# Design review: a minibinder against a bacterial DUF302 protein

A phenylalanine on one of the target's helices stood out in this site, surrounded in the starting model by hydrophobic side chains from the binder's N-terminal loop, helix 1 and helix 3. The target was a bacterial DUF302 domain-containing protein, and its partner a 63-residue minibinder.

Target: MSYGFEKQTDLPFGRALEVVSEELKKEGFGILTEIDVKEKFREKLGIDFKKYIILGACNPPLAHQAILAEENIGLMLPCNVIVYEKEKGTGIAVIKPTAAMGMIANEKLRGVAEEVEAKLRKVFDSIP

Starting binder: SISPEEMIEMTAKGMLMTPEEVREEQQALMNEGFSPEYALFILFKEFLESDPEDVRRQAEARQ

In silico complex, binder last:
Amino acid sequence: MSYGFEKQTDLPFGRALEVVSEELKKEGFGILTEIDVKEKFREKLGIDFKKYIILGACNPPLAHQAILAEENIGLMLPCNVIVYEKEKGTGIAVIKPTAAMGMIANEKLRGVAEEVEAKLRKVFDSIP
Amino acid sequence: SISPEEMIEMTAKGMLMTPEEVREEQQALMNEGFSPEYALFILFKEFLESDPEDVRRQAEARQ
């Protein structure tokens, strides 16, 4: 995936969600938002879907630095982490801020984005 | 996983837009510097988080 880290874990969905949340916390990210996509699809489209959660993760000191560097960066915040049910185990995807930025030319922001991405990579690599 | 085409169709249905209108919004975000894939994800999240009453009001304003 060009804009994110992606893997499958053998953990069941609920346990995977707990582990992702725990690892995010170790790197200073709190969960600010949660979108239950299965429920949203049922509510808005009337379709049944697999368990699929989008977490909005925020590391407040780094988010503060990012906003100071680029006021409109809020379009990319909070950092998205996706957890979804698979036939066996659980899919996990974590945003790559530097790839998601595309061609945004802001060196201060790019430095912050690289630091955020390094932390998110550590979270991703820590999931079994 | 959800393909880009599926995201466009779901967003269009949920936001009371045509798929072409969604692609136009995606292009506008790409012009701001976002990658094509992330631009589409932004629109998809907006759909997921949208208030149905605001969506209907916006659709009426486009008339």
């Amino acid at each position: 995936m060009s804009y994110g880290f992606e893997k499958q874990t053998d953990l069941p969905f609920g346990r995977a969600l707990e582990v992702v949340s725990e690892e995010l916390k170790k790197e200073g990210f709190g969960i600010l938002t949660e979108i239950d996509v299965k429920e949203k699809f049922r509510e808005k489209l009337g379709i049944d879907f697999k368990k699929y959660i989008i977490l909005g993760a925020c590391n407040p000191p780094l988010a503060h630095q990012a906003i100071l560097a680029e006021e409109n960066i809020g379009l990319m915040l909070p950092c998205n982490v996706i957890v979804y049910e698979k036939e066996k185990g659980t899919g996990i995807a974590v945003i790559k801020p530097t790839a998601a930025m595309g061609m945004i030319a802001n060196e201060k922001l790019r430095g912050v984005a690289e630091e955020v991405e390094a932390k998110l990579r550590k979270v991703f690599d820590s999931i079994p | 996983s959800i393909s880009p085409e599926e995201m466009i169709e779901m967003t269009a249905k949920g936001m009371l837009m045509t798929p072409e209108e969604v692609r136009e919004e995606q292009q506008a975000l790409m012009n701001e510097g976002f990658s094509p894939e992330y631009a589409l994800f932004i629109l998809f999240k907006e759909f997921l988080e949208s208030d149905p009453e605001d969506v209907r009001r916006q659709a009426e304003a486009r008339q």

All structures and effects on binding were computed, not measured. Each candidate carried one binder mutation and was compared with the current lead, initially the starting binder.

## 1. p.Glu49Lys

Glu49, at the end of binder helix 3, lay against target Ile35. With lysine there, predicted affinity fell. The candidate had no reliable binding pose, so contacts could not explain the cost of reversing the charge.

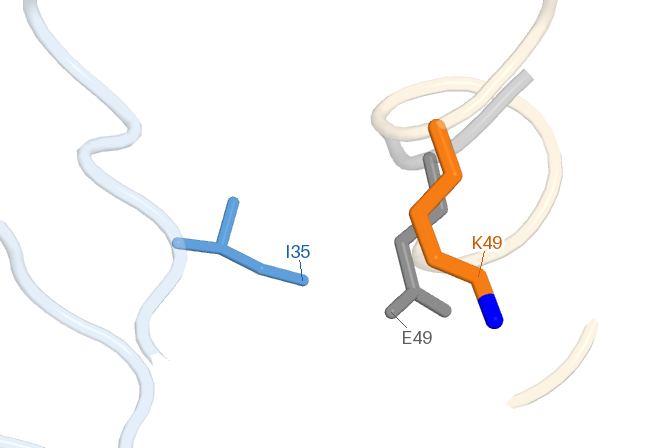
p.Glu49Lys beside target Ile35, with the old side chain gray, the new one orange and target residues blue. Each close-up shows one of several predicted models, with close polar atoms joined by dashes; a bond that most other predictions lack is treated as absent in the text.

## 2. p.Leu48Phe

Phenylalanine replaced Leu48 of helix 3, which nestled among target Ile35, Val37 and Phe41. The modelled interface deteriorated, and the binder's placement became uncertain. The ring may have been too bulky for this hydrophobic patch.

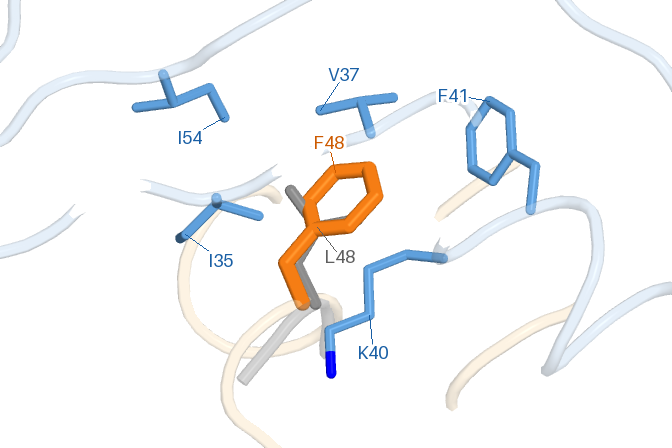
p.Leu48Phe among target Ile35, Val37 and Phe41.

## 3. p.Gly14Met

Gly14 in helix 1, which only grazed target Leu45, became methionine. Predicted affinity fell, and no dependable pose emerged. Possibly there was too little room for a long side chain.

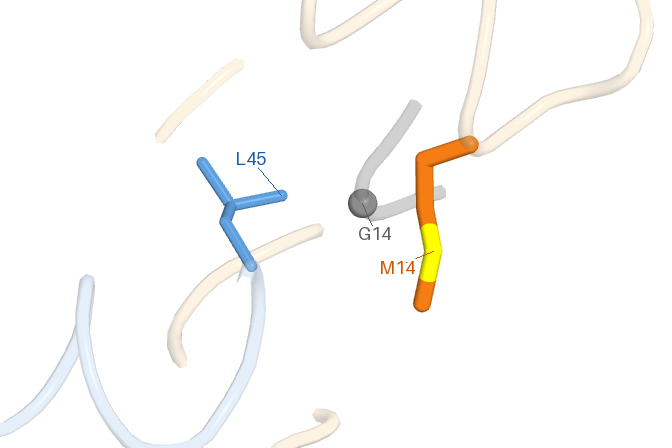
p.Gly14Met near target Leu45, overlaid on the earlier design's pose.

## 4. p.Ile2Leu

In the binder's N-terminal loop, Ile2 touched target Phe41, Phe49 and Tyr52. Exchanging it for leucine made the modelled interface deteriorate. The complex could not be modelled reliably, leaving it unclear why moving a methyl branch mattered.

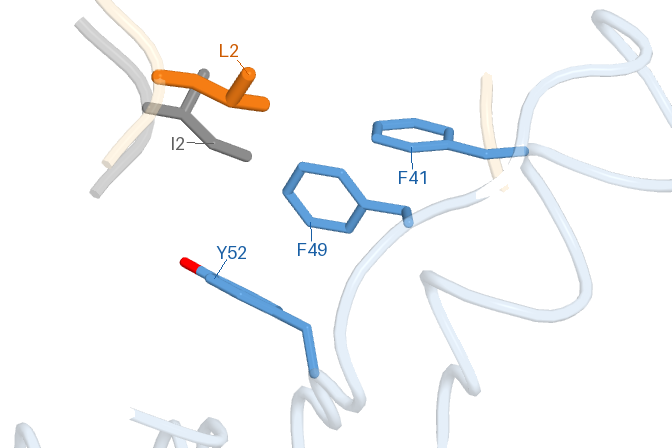
p.Ile2Leu with target Phe41, Phe49 and Tyr52.

## 5. p.Ile2Ser

The same isoleucine, facing those aromatic rings, was changed to serine. Predicted affinity fell, with the binding pose unresolved. A small polar side chain would presumably cover the rings poorly.

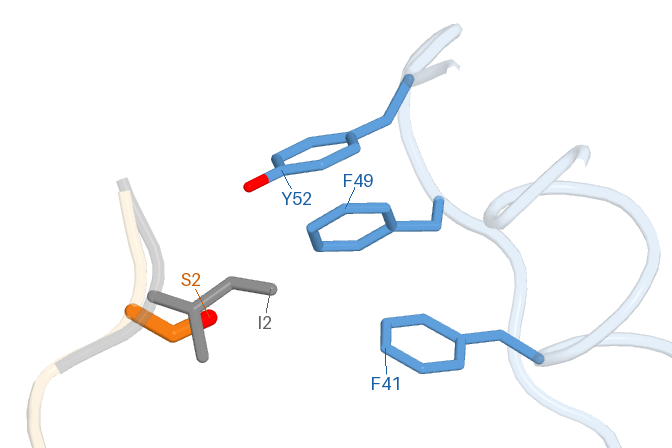
p.Ile2Ser overlaid on the earlier design's pose, with target Phe41, Phe49 and Tyr52.

## 6. p.Ser35Met

Methionine replaced Ser35, which sat in the loop before helix 3 and brushed target Ala99, Ala100 and Gly102. Predicted affinity rose sharply, and this candidate became the current lead.

Met35 settled against target Ala100. Binder Tyr38 and Phe41 gained contact with target Tyr3, and binder Ser50 added a hydrogen bond to target Lys44. Better nonpolar packing probably outweighed the losses: binder Gly33's backbone hydrogen bond with target Met103, and binder Phe34's contact with target Ile104.

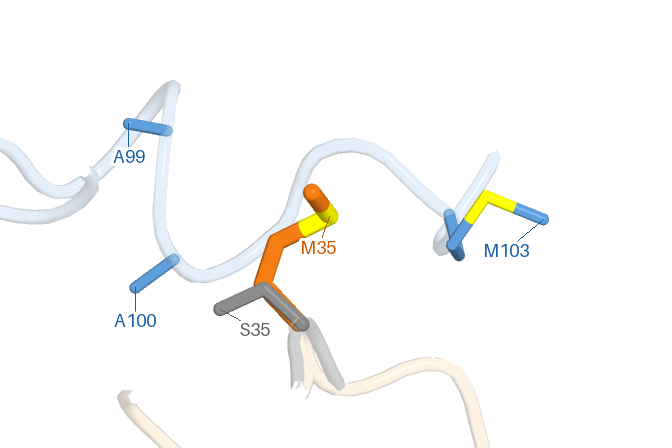
p.Ser35Met beside target Ala99, Ala100 and Met103.

## 7. p.Tyr38Phe

This mutation removed the hydroxyl from Tyr38 of helix 3, which touched target Tyr3, Met76, Ile95 and Ala100. The modelled interface deteriorated badly. The new ring kept all but target Tyr3, which binder Phe41 also lost, although binder Met35 now reached it. The hydroxyl may have helped seat this part of the helix.

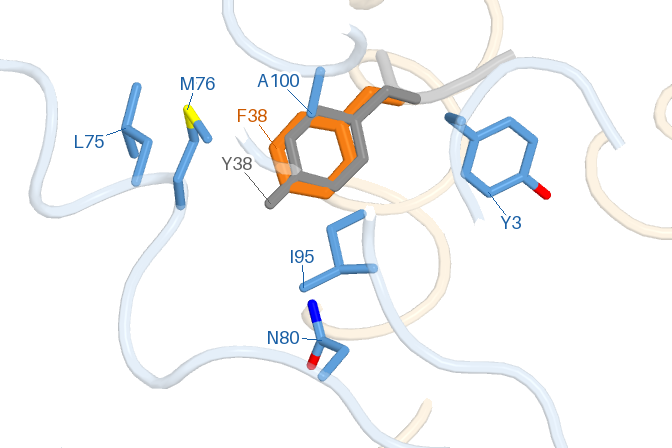
p.Tyr38Phe among target Tyr3, Met76, Ile95 and Ala100.

## 8. p.Ser1Tyr

The binder's first residue, a serine skimming target Lys50 and Tyr84, became tyrosine. Predicted affinity fell. The ring made the same marginal contacts, which offered no explanation for the decline.

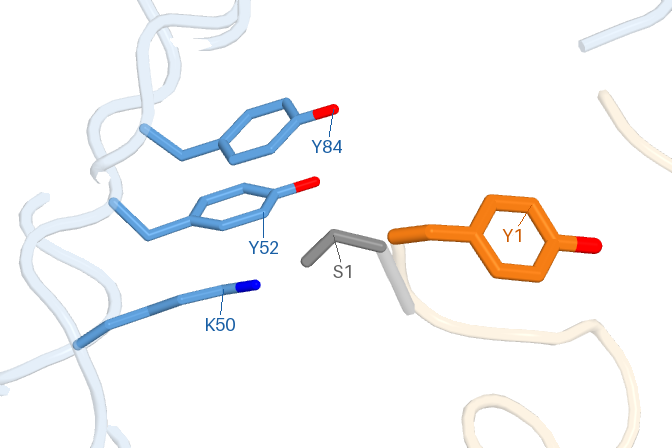
p.Ser1Tyr near target Lys50, Tyr52 and Tyr84.

## 9. p.Phe44Val

Phe44 of helix 3 rested on target Phe41. Valine in its place brought a steep fall in predicted affinity and left no trustworthy pose. Short and β-branched, valine probably could not replace the ring-to-ring contact, and it also suits helices less well.

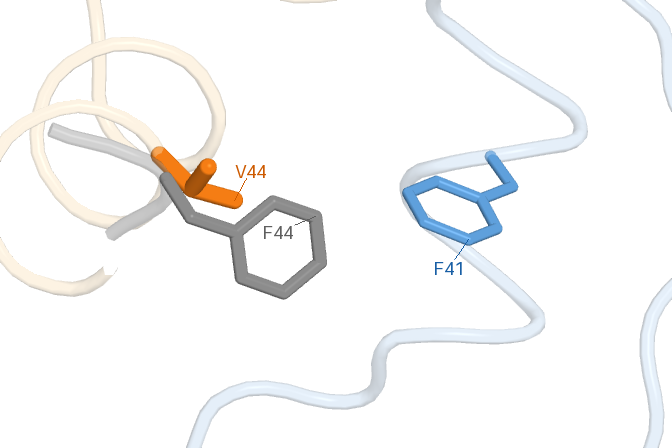
p.Phe44Val opposite target Phe41.

## 10. p.Ser1Glu

Glutamate was tried in place of Ser1, at the fringe of target Lys50 and Tyr84. The modelled interface deteriorated. Only a faint contact with Lys50 remained, suggesting that the opposite charges formed no useful salt bridge.

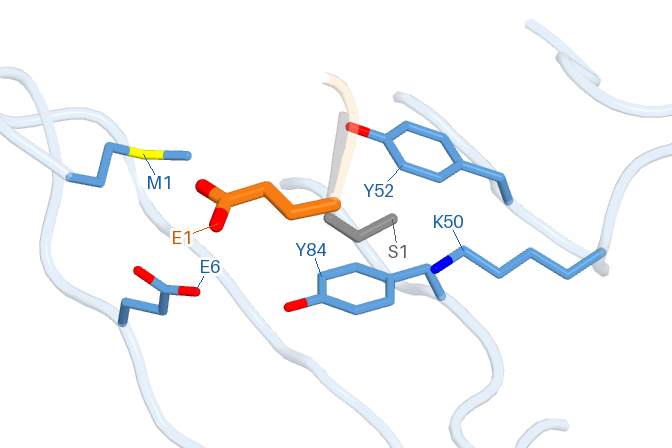
p.Ser1Glu near target Glu6, Lys50 and Tyr84.

## 11. p.Leu48Gln

In the current lead, Leu48 contacted target Ile35, Val37, Lys40 and Phe41. When it became glutamine, predicted affinity fell heavily and the binder could not be placed with confidence. Taken with the phenylalanine candidate, this suggested a need for both nonpolar character and leucine's shape.

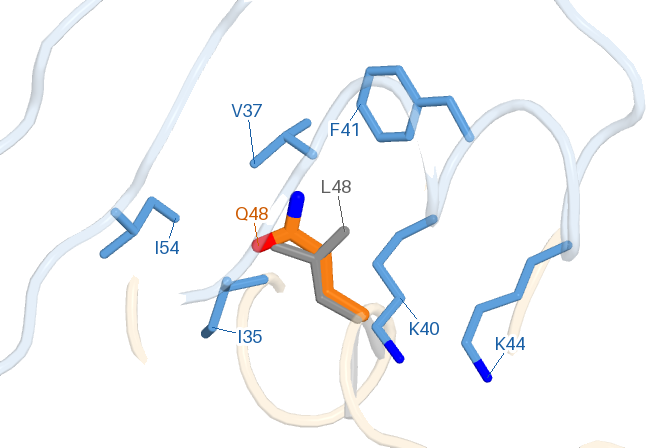
p.Leu48Gln overlaid on the earlier design's pose, among target Ile35, Val37, Lys40 and Phe41.

## 12. p.Gly33Tyr

Tyrosine replaced binder loop residue Gly33, which lightly touched target Ala100, Met103 and Ile104. The modelled interface deteriorated severely, with no reliable arrangement of the chains. The loop may have needed glycine's backbone freedom, or lacked space for a ring.

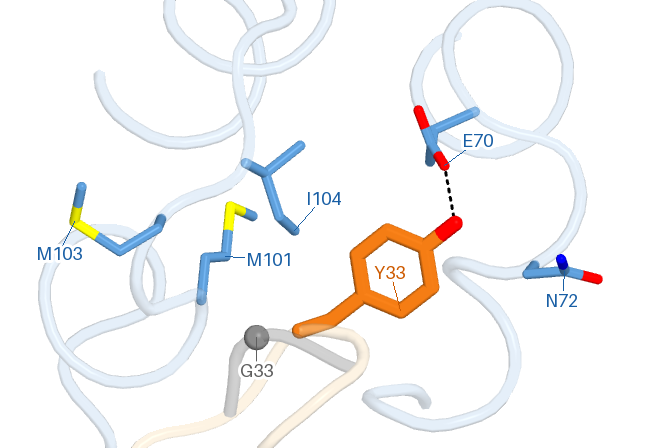
p.Gly33Tyr near target Met101, Met103 and Ile104.

## 13. p.Leu40Ile

Leu40 in helix 3, which had no consistent contact with the target, became isoleucine. Predicted affinity rose, and the mutation joined p.Ser35Met in the current lead. Ile40 made no lasting target contact either, so the benefit may have been indirect, perhaps through the binder's own packing.

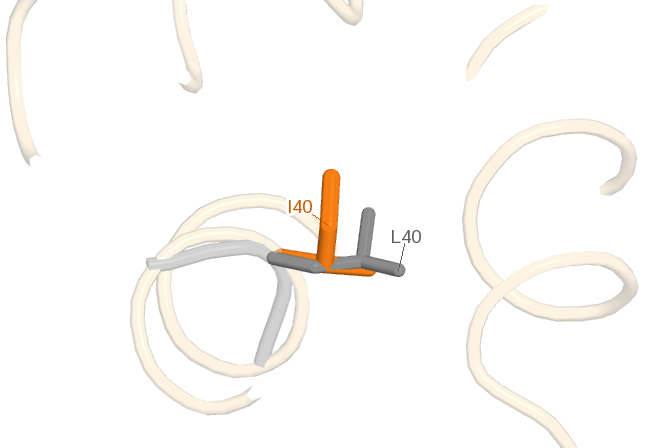
p.Leu40Ile, with no target residue close enough to be drawn.

## 14. p.Ile2Leu

Leucine was tried again at position 2, where isoleucine still met target Phe41, Phe49 and Tyr52. Predicted affinity was essentially unchanged, and the current lead kept Ile2. Leu2 touched only target Phe49, while binder Met35 gained target Met101. The mutations adopted since candidate 4 may have made this exchange easier to tolerate.

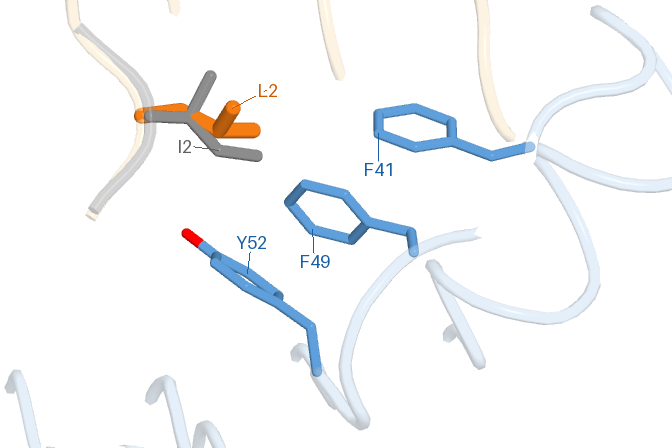
p.Ile2Leu beside target Phe41, Phe49 and Tyr52.

## 15. p.Tyr38Leu

Leucine replaced Tyr38 amid target Tyr3, Met76, Ile95 and Ala100. A large fall in predicted affinity followed. Leu38 kept those partners, but the preceding binder loop lost its backbone hydrogen bonds to target Ala100 and Gly102, and its contact with target Met101. Since phenylalanine also fared poorly, the ring and hydroxyl together seemed to matter.

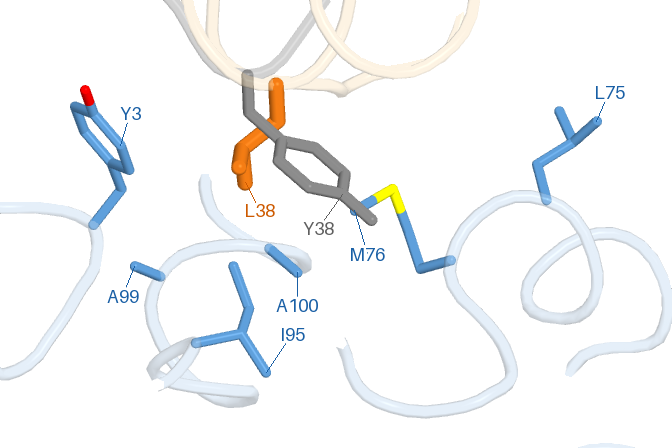
p.Tyr38Leu among target Tyr3, Met76, Ile95 and Ala100.

## 16. p.Phe34Ile

Binder loop residue Phe34, lying against target Leu75, Met76 and Met101, became isoleucine. The modelled interface held roughly level, and the mutation was not adopted. Ile34 retained Leu75 and Met76, and among mixed changes elsewhere, binder Tyr38 gained a hydrogen bond to target Asn80. A hydrophobic side chain apparently sufficed without being aromatic.

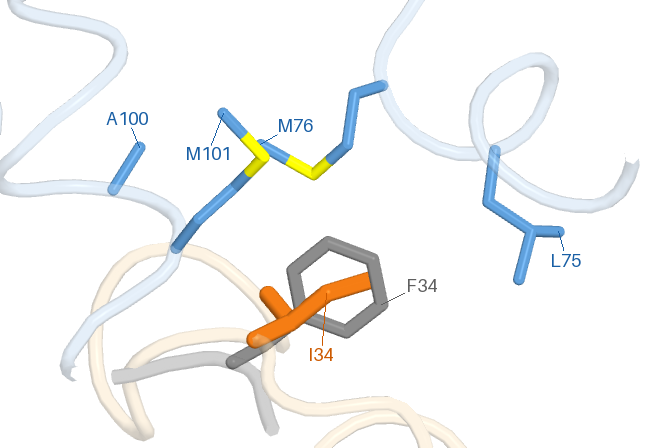
p.Phe34Ile with target Leu75, Met76 and Met101.

## 17. p.Met10Phe

Met10 of helix 1 leaned on target Phe41 and Leu45. With phenylalanine there, the modelled interface improved, making this candidate the current lead. Phe10 kept both contacts and reached target Ile47, though binder Ile2 lost touch with target Phe41. The broad ring probably covered this hydrophobic surface more fully.

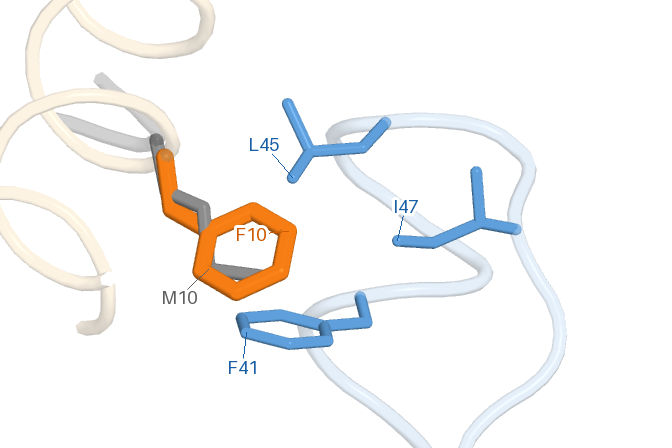
p.Met10Phe against target Phe41, Leu45 and Ile47.

## 18. p.Glu49Tyr

Glu49, still alongside target Ile35, was changed to tyrosine. Predicted affinity fell. Tyr49 found no partner beyond Ile35, and binder Lys45 lost contact with target Ile54. As lysine was also unfavorable at position 49, the negative charge may have helped, although no target contact showed how.

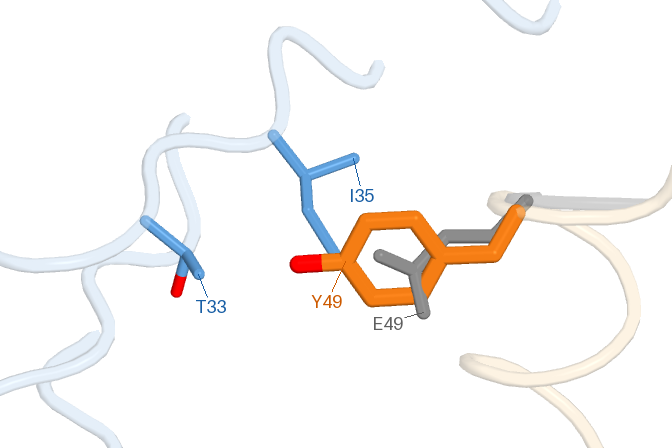
p.Glu49Tyr near target Thr33 and Ile35.

## The final design and what the target wants

Candidate 17 was the best overall. It carried p.Ser35Met, p.Leu40Ile and p.Met10Phe, and its confidently modelled interface was greatly improved over the start.

Final binder: SISPEEMIEFTAKGMLMTPEEVREEQQALMNEGFMPEYAIFILFKEFLESDPEDVRRQAEARQ

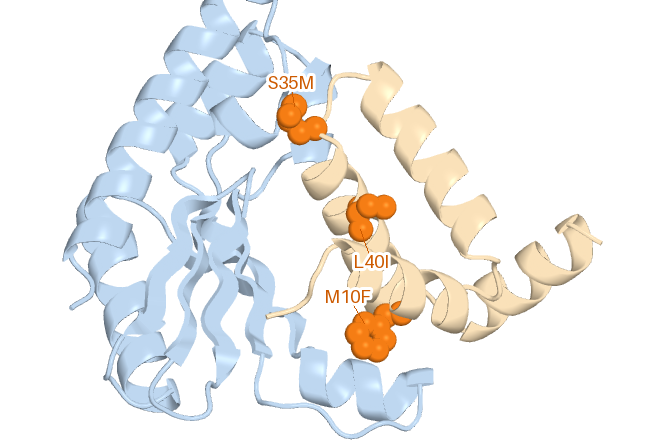
The final complex, with the target pale blue, the binder pale orange and side chains that differ from the start as orange spheres.

The predictions favored hydrophobic cover around target Phe41 and its neighbors: aromatic rings at binder positions 10 and 44, leucine at 48, and isoleucine at 2, where leucine was tolerated only in a later background. Binder Phe47 also lay on this patch, while binder Phe41 and Lys45 met the target's strands around Ile54 and Asn80, but these positions were never varied.

Around target Tyr3, Met76 and Ala100, the models preferred tyrosine at binder position 38, methionine at 35 and glycine at 33, with either phenylalanine or isoleucine at 34. Elsewhere in helix 3, they favored isoleucine at 40 and glutamate at 49.

The costliest predicted changes, and the first to avoid, were trimming binder Tyr38 or Phe44, making position 48 polar and putting a ring at 33. Larger side chains at binder positions 1, 14 and 48 also lowered predicted affinity, so nearness to the target was not reason enough to add bulk.